A binder for this site on the translation elongation factor EFG/EF2 domain-containing protein from Actinomycetes must reconcile two kinds of chemistry. Aliphatic side chains lie beside glutamates on the strands, while the neighbouring loops present prolines, glycines and arginines. Covering the nonpolar surface therefore risks stripping water from nearby charges.

The target sequence is: MAAHRRLPVPVPGVRARVTLNIGGCGPYAHIVADFEPPGPGGGVLELISIVPKRRLPKAMLPALREGLLEGLGGVSAAVLVTDGSFDEVSSWDLGYRMAGREAGRAALIGAGLLPPEEAGTLRWTTWPGQPRPKRRPRPYG

The starting binder is an antibody Fv: VH: QVQLQESGPGLVKPSQTLSLTCSFSGFDLDIALMSVGWIRQPSGKGLEWLAHIRYDDKKDYNPSLKSRLTISKDTSKNQVSLKITSVTAADTAVYFCARARRFSFILDSWGQGTLVTVSS VL: DIQMTQSTSSLSASVGDRVTITCRASQSIEGELNWYQQKPGKAVKLLIYWASFLQSGVPSRFSGSGSGTDYTLTISSLQQEDFATYFCQQAYSLPVTFGQGTKLEIK

A model of the two together, with the target as the first chain:
Amino acid sequence: MAAHRRLPVPVPGVRARVTLNIGGCGPYAHIVADFEPPGPGGGVLELISIVPKRRLPKAMLPALREGLLEGLGGVSAAVLVTDGSFDEVSSWDLGYRMAGREAGRAALIGAGLLPPEEAGTLRWTTWPGQPRPKRRPRPYG
Amino acid sequence: QVQLQESGPGLVKPSQTLSLTCSFSGFDLDIALMSVGWIRQPSGKGLEWLAHIRYDDKKDYNPSLKSRLTISKDTSKNQVSLKITSVTAADTAVYFCARARRFSFILDSWGQGTLVTVSS
Amino acid sequence: DIQMTQSTSSLSASVGDRVTITCRASQSIEGELNWYQQKPGKAVKLLIYWASFLQSGVPSRFSGSGSGTDYTLTISSLQQEDFATYFCQQAYSLPVTFGQGTKLEIK
């Protein structure tokens, strides 16, 4: 994967819903994001959220950004977060970093920068065009 | 429905300042988080991008014209303005404003254009 | 600056024809290529964005393709209303630049 490549096509509707239980403390994080090719002058990652603060507090955006950068692996993009969920007890920065990492990787798969088989490595993420895992052929009958 | 309309002076004398206004409706720049730009077309020639202004007041100018251009917005009036100083006959063109999508320079709605002639 | 070249300035065709218009960038623009239609006295109309995505409200006879430096706009069955000038535009870097245009005329 080239270090300074740009996302070549949009990958809309990426849903990452992290549900873990580390000592009863989550993390839980849920976002839906549209990934687009970057605009000129947008830098490595331009991130905007239109989600109300009660469903995605602005304090979580730095962690989400860190995760997205990790998942995109140096590929530049523009990202609009359109939906999300936040639980006061179980949602914290680790969850949003994990969600960002998976969502960024999903965008690479959806844009053709990673093989479709890599979709099987994603634990919490779906999107409308995601590759389906291969299954054993069903016998006739 | 998204609409943009240019207004300008029609005729400007050389060395004067050309002032243009883009009035738009069907979206609010600061709510849609988009940008508005100016493009011109001299008669029988191609399109030349001049400037863009974003909802957050970030401005980009064509470097070949940057010293003569000033773009500004008034979000309360849904207007974007462009000034071009020290005009010459080479500035005679049809001037368009257009809306660019949130992250990119995809110009998805254009005005009809307004002709500006620079003549003595 | 990225120069956009449309090698054909004028094309003659008949209603019903399949027409292709080409556009070349002076460097790779990674699919950041838009197509516009211009008719005299009318607002310029976006047809295709990101090389191959059809703008809402544009007839499906229009399509775009290409990658890297080479891009095409195709009209599968030309209609009377399609006689116009067509411009490509790169959105990869500033300054935003346009091709010189291809005028599609009645044969």

All structures and binding effects described here are a prediction model's plausible estimates, and none has been measured. Numbering is sequential along each chain. Binder residues are marked HC or LC for the heavy or light chain, and unmarked residues belong to the target.

In the starting model, HC Phe103 of CDR-H3 rests on the strands at Glu36, Glu46, Ile48, Ala78, Val79 and Leu80. HC Arg102 also covers Ile48 and Leu80, and HC Arg54 forms a salt bridge with Glu46. The light chain mainly meets the loops around Arg6, Pro10, Pro37 and Pro40. This design is the initial parent, and any variant that improves on its parent replaces it.

The first variant, LC F53Y with LC Y92Q, is expected to be a much weaker binder. In the parent, LC Phe53 of CDR-L2 lies against Pro10, and LC Tyr92 of CDR-L3 against Arg6. The variant cannot be placed reliably on the target, so the effects of adding a hydroxyl and removing a ring remain unresolved.

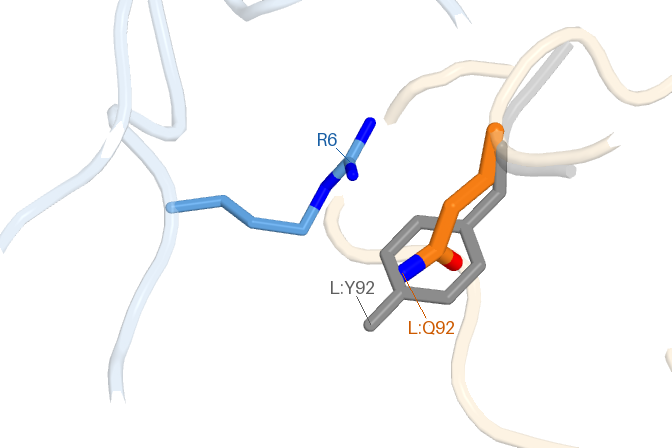
LC Y92Q is shown near Arg6, with the old side chain in gray, the new one in orange and the target in blue. Here and below, any dashes link polar atoms that lie close in one sampled model; the discussion ignores those that don't recur across predictions.

Combining LC Y92F with LC L94W in CDR-L3 is predicted to be highly advantageous. LC Phe92 keeps the contact with Arg6 without a hydroxyl. LC Trp94 lies against Pro40, as the leucine does, and adds a hydrogen bond to its backbone. An aromatic face plausibly suits the proline ring, although neither mutation is tested alone. Both are carried forward.

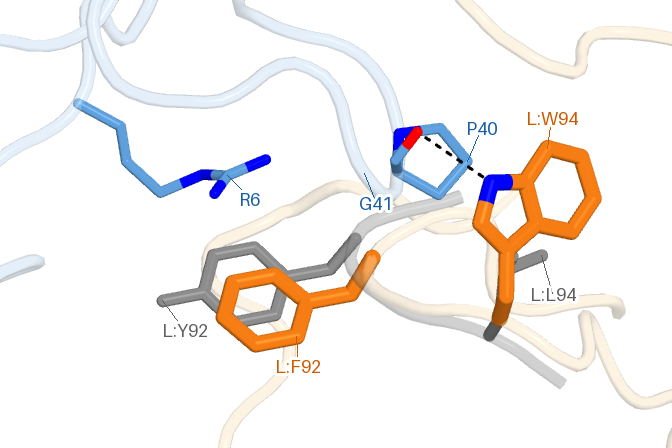
LC Y92F and LC L94W appear with target Arg6, Pro40 and Gly41.

With HC K58R, LC A91D and LC S93T, the Fv is expected to be a stronger binder. HC Arg58 in CDR-H2 just reaches Gly41, whereas the lysine has no lasting contact. The two CDR-L3 positions only graze the loop around Pro40, before and after. These marginal contacts do not explain the gain, but all three mutations enter the parent.

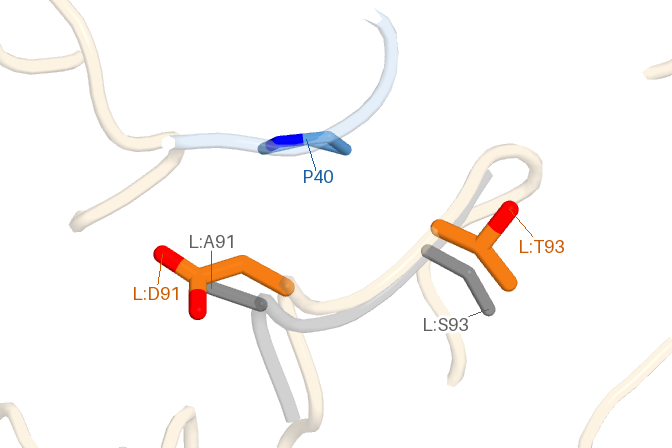
LC A91D and LC S93T are drawn beside target Pro40.

LC D91Y is predicted to be severely damaging. The aspartate sits at the edge of Gly39 and Pro40, and with tyrosine there is no dependable model of the complex. There may be too little room for a bulky ring beside this loop.

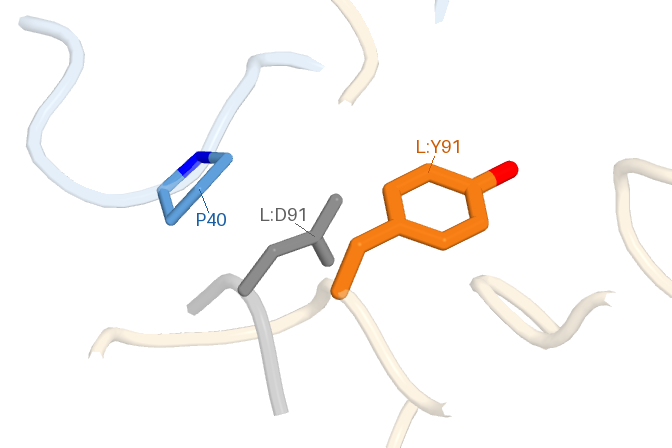
LC D91Y is shown with target Pro40.

HC R58H is predicted to be tolerated, with no real change, so the parent stands. Histidine gives up the arginine's glancing contact with Gly41, which suggests that this contact contributes little.

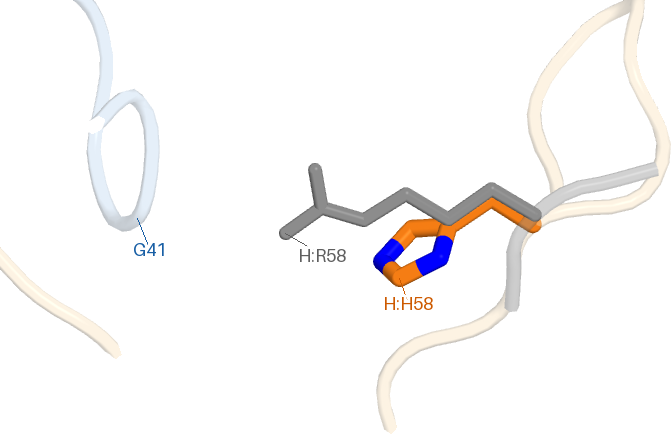
HC R58H appears near target Gly41.

The CDR-L1 mutation LC E32A is expected to give a much stronger binder. It removes a salt bridge to Arg6, which the alanine scarcely reaches. Nearby LC Glu30 also loses its salt bridge to Arg6 but gains hydrogen bonds to that residue, involving the backbone of each partner. Removing one of two neighbouring carboxylates may lower the cost of desolvation and let the loops settle together more favourably. This variant becomes the parent.

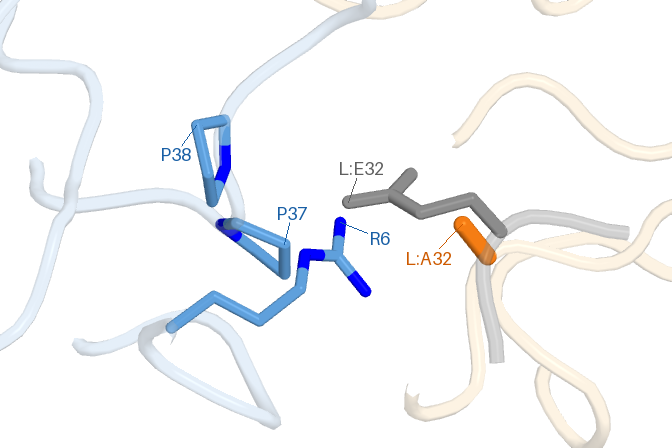
LC E32A is drawn with target Arg6, Pro37 and Pro38.

A weaker binder is expected from HC Y55I in CDR-H2. The tyrosine brushes Ile48, while isoleucine makes no persistent contact. Elsewhere, HC Arg102 leaves Ile48, HC Phe103 leaves Glu36 and HC Phe105 leaves Pro40. HC Leu33 now meets Ile48, and salt bridges join HC Arg58 to Glu46 and HC Arg102 to Asp34, apparently without compensating. The tyrosine may therefore help to position CDR-H3.

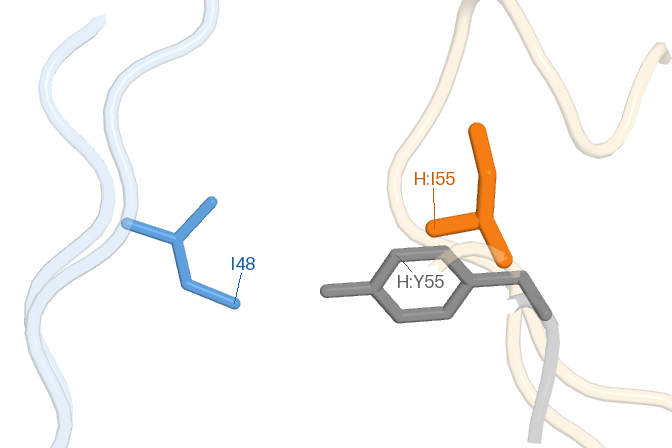
HC Y55I is shown beside target Ile48.

HC S104Q in CDR-H3 is predicted to be neutral and is not retained. Serine skims Pro37, Pro38 and Gly39, whereas glutamine forms hydrogen bonds to Glu36 and the backbone of Pro37. The new bonds may only repay those that the same groups give up with water.

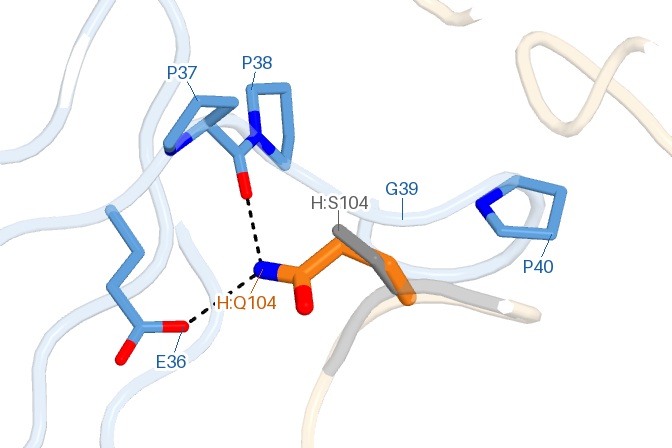
HC S104Q appears alongside target residues Glu36 to Pro40.

Together, HC R54H, LC D91R and LC W94Y are predicted to be very damaging. They replace the salt-bridge partner of Glu46 and two side chains that, in the current parent, rest on Pro40. No trustworthy binding geometry emerges, so the loss cannot be traced to a particular mutation.

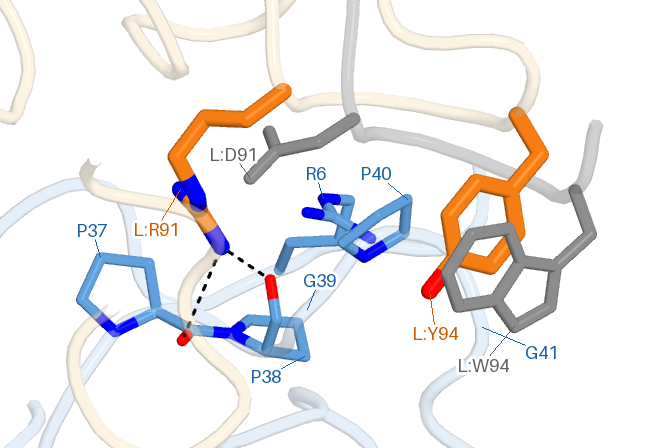
LC D91R and LC W94Y are shown with target Arg6 and Pro37 to Gly41.

Pairing HC S104Q with LC E30D leaves predicted binding about the same, and the parent is kept. The glutamine again bonds to Glu36 and Pro37. The shorter LC Asp30 stays against Arg6 and keeps the hydrogen bond from its own backbone, but loses the one to the target backbone. That bond seems dispensable in this setting.

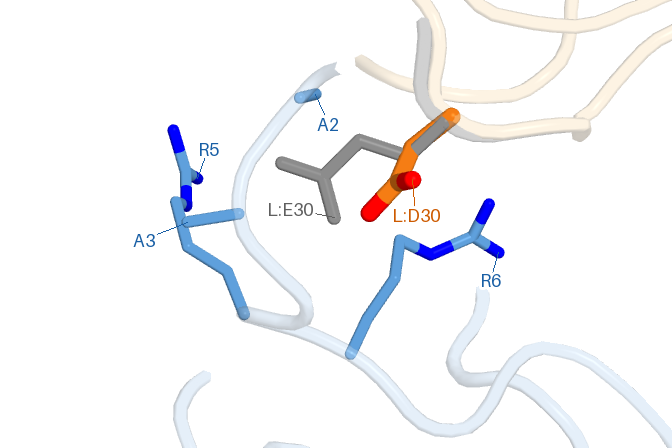
LC E30D is drawn near target Ala2, Ala3, Arg5 and Arg6.

The variant bearing HC F103W, LC E30D and LC W50Q is expected to be a far weaker binder. HC Trp103 touches the same strand residues as the phenylalanine, but HC Phe105 comes away from Pro40. In CDR-L2, LC Trp50 spans Pro10, Glu36 and Pro37, of which glutamine retains only Pro37. LC Asp30 remains on Arg6 with reduced hydrogen bonding. Since that mutation is tolerated in the preceding variant, crowding at the strands or lost aromatic cover on the loops is the likelier cause.

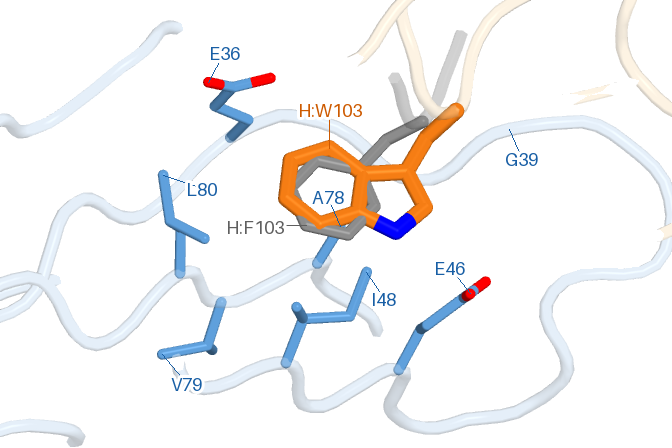
HC F103W is shown among target Glu36, Glu46, Ile48, Ala78, Val79 and Leu80.

HC R54K with HC F103H is predicted to be damaging. Lysine preserves the salt bridge to Glu46, and HC Arg58 adds another. Histidine forms a hydrogen bond to Glu46 and a backbone one to Gly39, but its packing shrinks to Ile48 and Ala78. Polar gains seem a poor exchange for nonpolar coverage here, though the lysine may share responsibility.

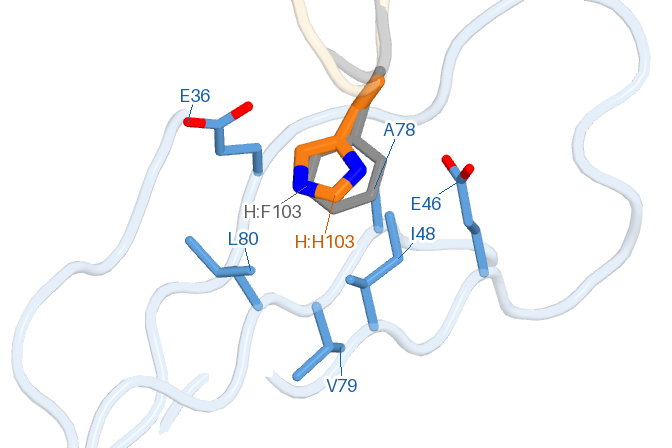
HC F103H appears with target Glu36, Glu46, Ile48, Ala78, Val79 and Leu80.

A much weaker binder is expected when HC R102S accompanies HC S104L. HC Ser102 abandons Ile48 and Leu80 and only approaches Glu36, while HC Leu104 sits more fully on Pro37, Pro38 and Gly39. LC Glu30 also loses its bond to the Arg6 backbone, and LC Trp50 its contact with Glu36. The long arginine side chain may be needed to cover the strands, or the leucine may displace its neighbours.

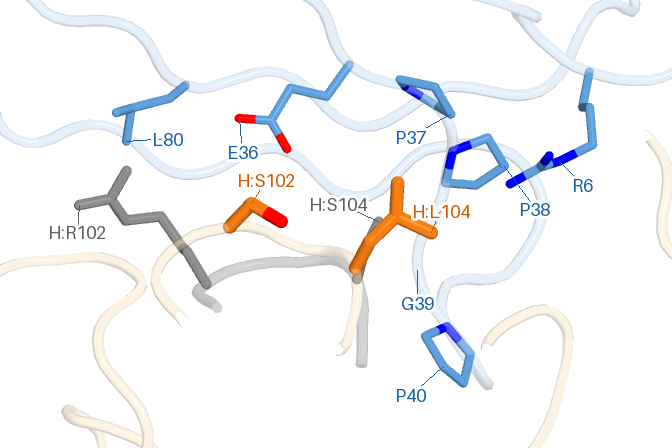
HC S104L and HC R102S are drawn with target Arg6, Glu36 to Pro40, and Leu80.

The combination of HC R102L, LC G31W and LC A32E is predicted to be strongly damaging. Leucine maintains the contacts with Ile48 and Leu80, and HC Leu33 gains one with Ile50. Where LC Gly31 hardly meets Arg6, tryptophan spreads over Arg6, Leu7, Pro8 and Pro37. LC Glu32 restores its salt bridge, while LC Glu30 loses its hydrogen bonds to Arg6 and LC Trp50 leaves Glu36. Reversing LC E32A could account for the result, but the other mutations cannot be excluded.

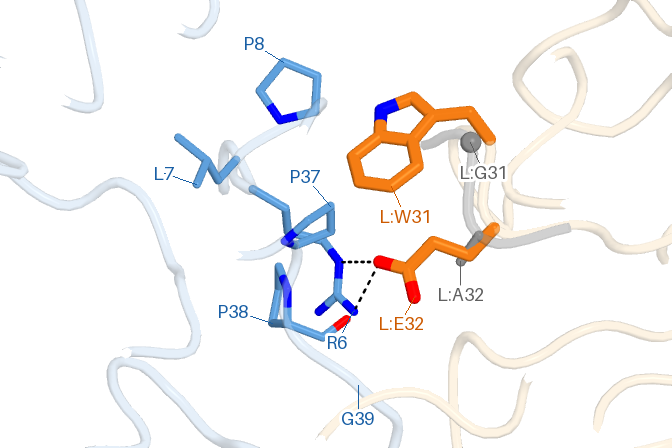
LC G31W and LC A32E are shown with target Arg6 to Pro8 and Pro37 to Gly39.

LC W94F is predicted to be tolerated without benefit and is not adopted. Phenylalanine lacks the hydrogen bond to the Pro40 backbone but lies against Pro40 and Gly41, and HC Arg58 closes onto Gly41. Aromatic packing thus appears to matter more here than the indole's hydrogen bond.

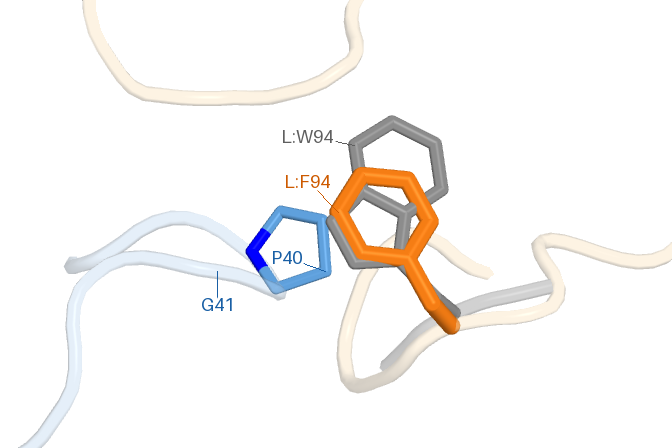
LC W94F appears beside target Pro40 and Gly41.

Introducing LC W50N, LC D91M and LC T93R is expected to yield a much weaker binder. Asparagine keeps Pro37 and bonds to Arg6 but gives up Pro10 and Glu36. Methionine only skirts Arg6, Gly39 and Pro40, whereas the aspartate rests on Pro40, and LC Arg93 is as peripheral as the threonine. HC Phe103 gains a backbone bond to Gly39 and LC Ala32 settles on Arg6, while HC Arg102 leaves Ile48. Losing the broad tryptophan ring is a plausible, unisolated cause.

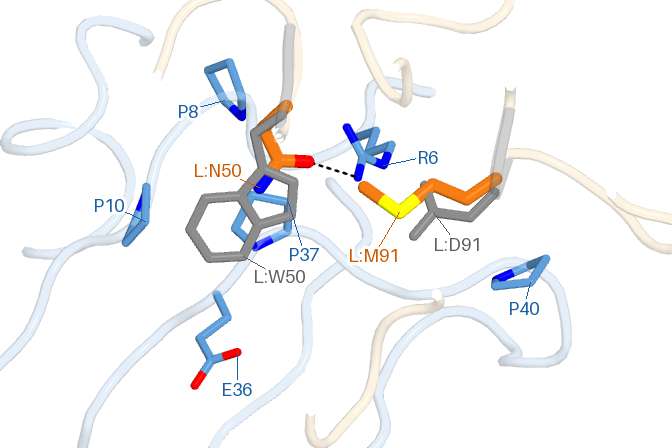
LC W50N and LC D91M are drawn with target Arg6, Pro8, Pro10, Glu36, Pro37 and Pro40.

The best design overall carries HC K58R together with LC E32A, A91D, Y92F, S93T and L94W. Its interface is modelled with confidence, and it is expected to be a much stronger binder than the starting Fv.

Its sequence is: VH: QVQLQESGPGLVKPSQTLSLTCSFSGFDLDIALMSVGWIRQPSGKGLEWLAHIRYDDRKDYNPSLKSRLTISKDTSKNQVSLKITSVTAADTAVYFCARARRFSFILDSWGQGTLVTVSS VL: DIQMTQSTSSLSASVGDRVTITCRASQSIEGALNWYQQKPGKAVKLLIYWASFLQSGVPSRFSGSGSGTDYTLTISSLQQEDFATYFCQQDFTWPVTFGQGTKLEIK

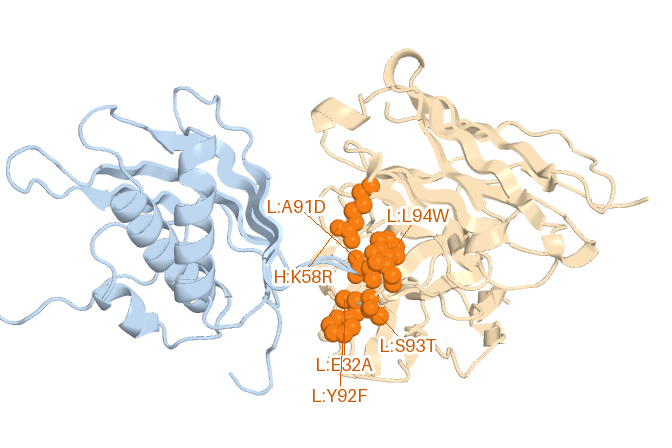
The whole complex shows the target in pale blue and the binder in pale orange, with side chains that differ from the start as orange spheres.

On the strands of this target, the predictions favour phenylalanine at HC position 103, a long side chain such as HC Arg102 over Ile48 and Leu80, and a positive partner for Glu46 at HC position 54. On the proline-rich loops they favour aromatic rings: LC Trp50 and LC Phe53 around Pro10, and HC Phe105 with either tryptophan or phenylalanine at LC position 94 against Pro40. Arg6 appears best served by packing from LC Phe92 and backbone-mediated hydrogen bonding with LC Glu30, with a small, neutral residue at LC position 32.

The predictions argue against glutamate at LC position 32, a bulky ring at LC position 91 and isoleucine in place of HC Tyr55. With less certainty, because the mutations come in groups, they also discourage replacing HC Arg102, HC Phe103 or LC Trp50. Extra hydrogen bonds and salt bridges bring no consistent predicted gain, least of all when they come at the expense of nonpolar packing.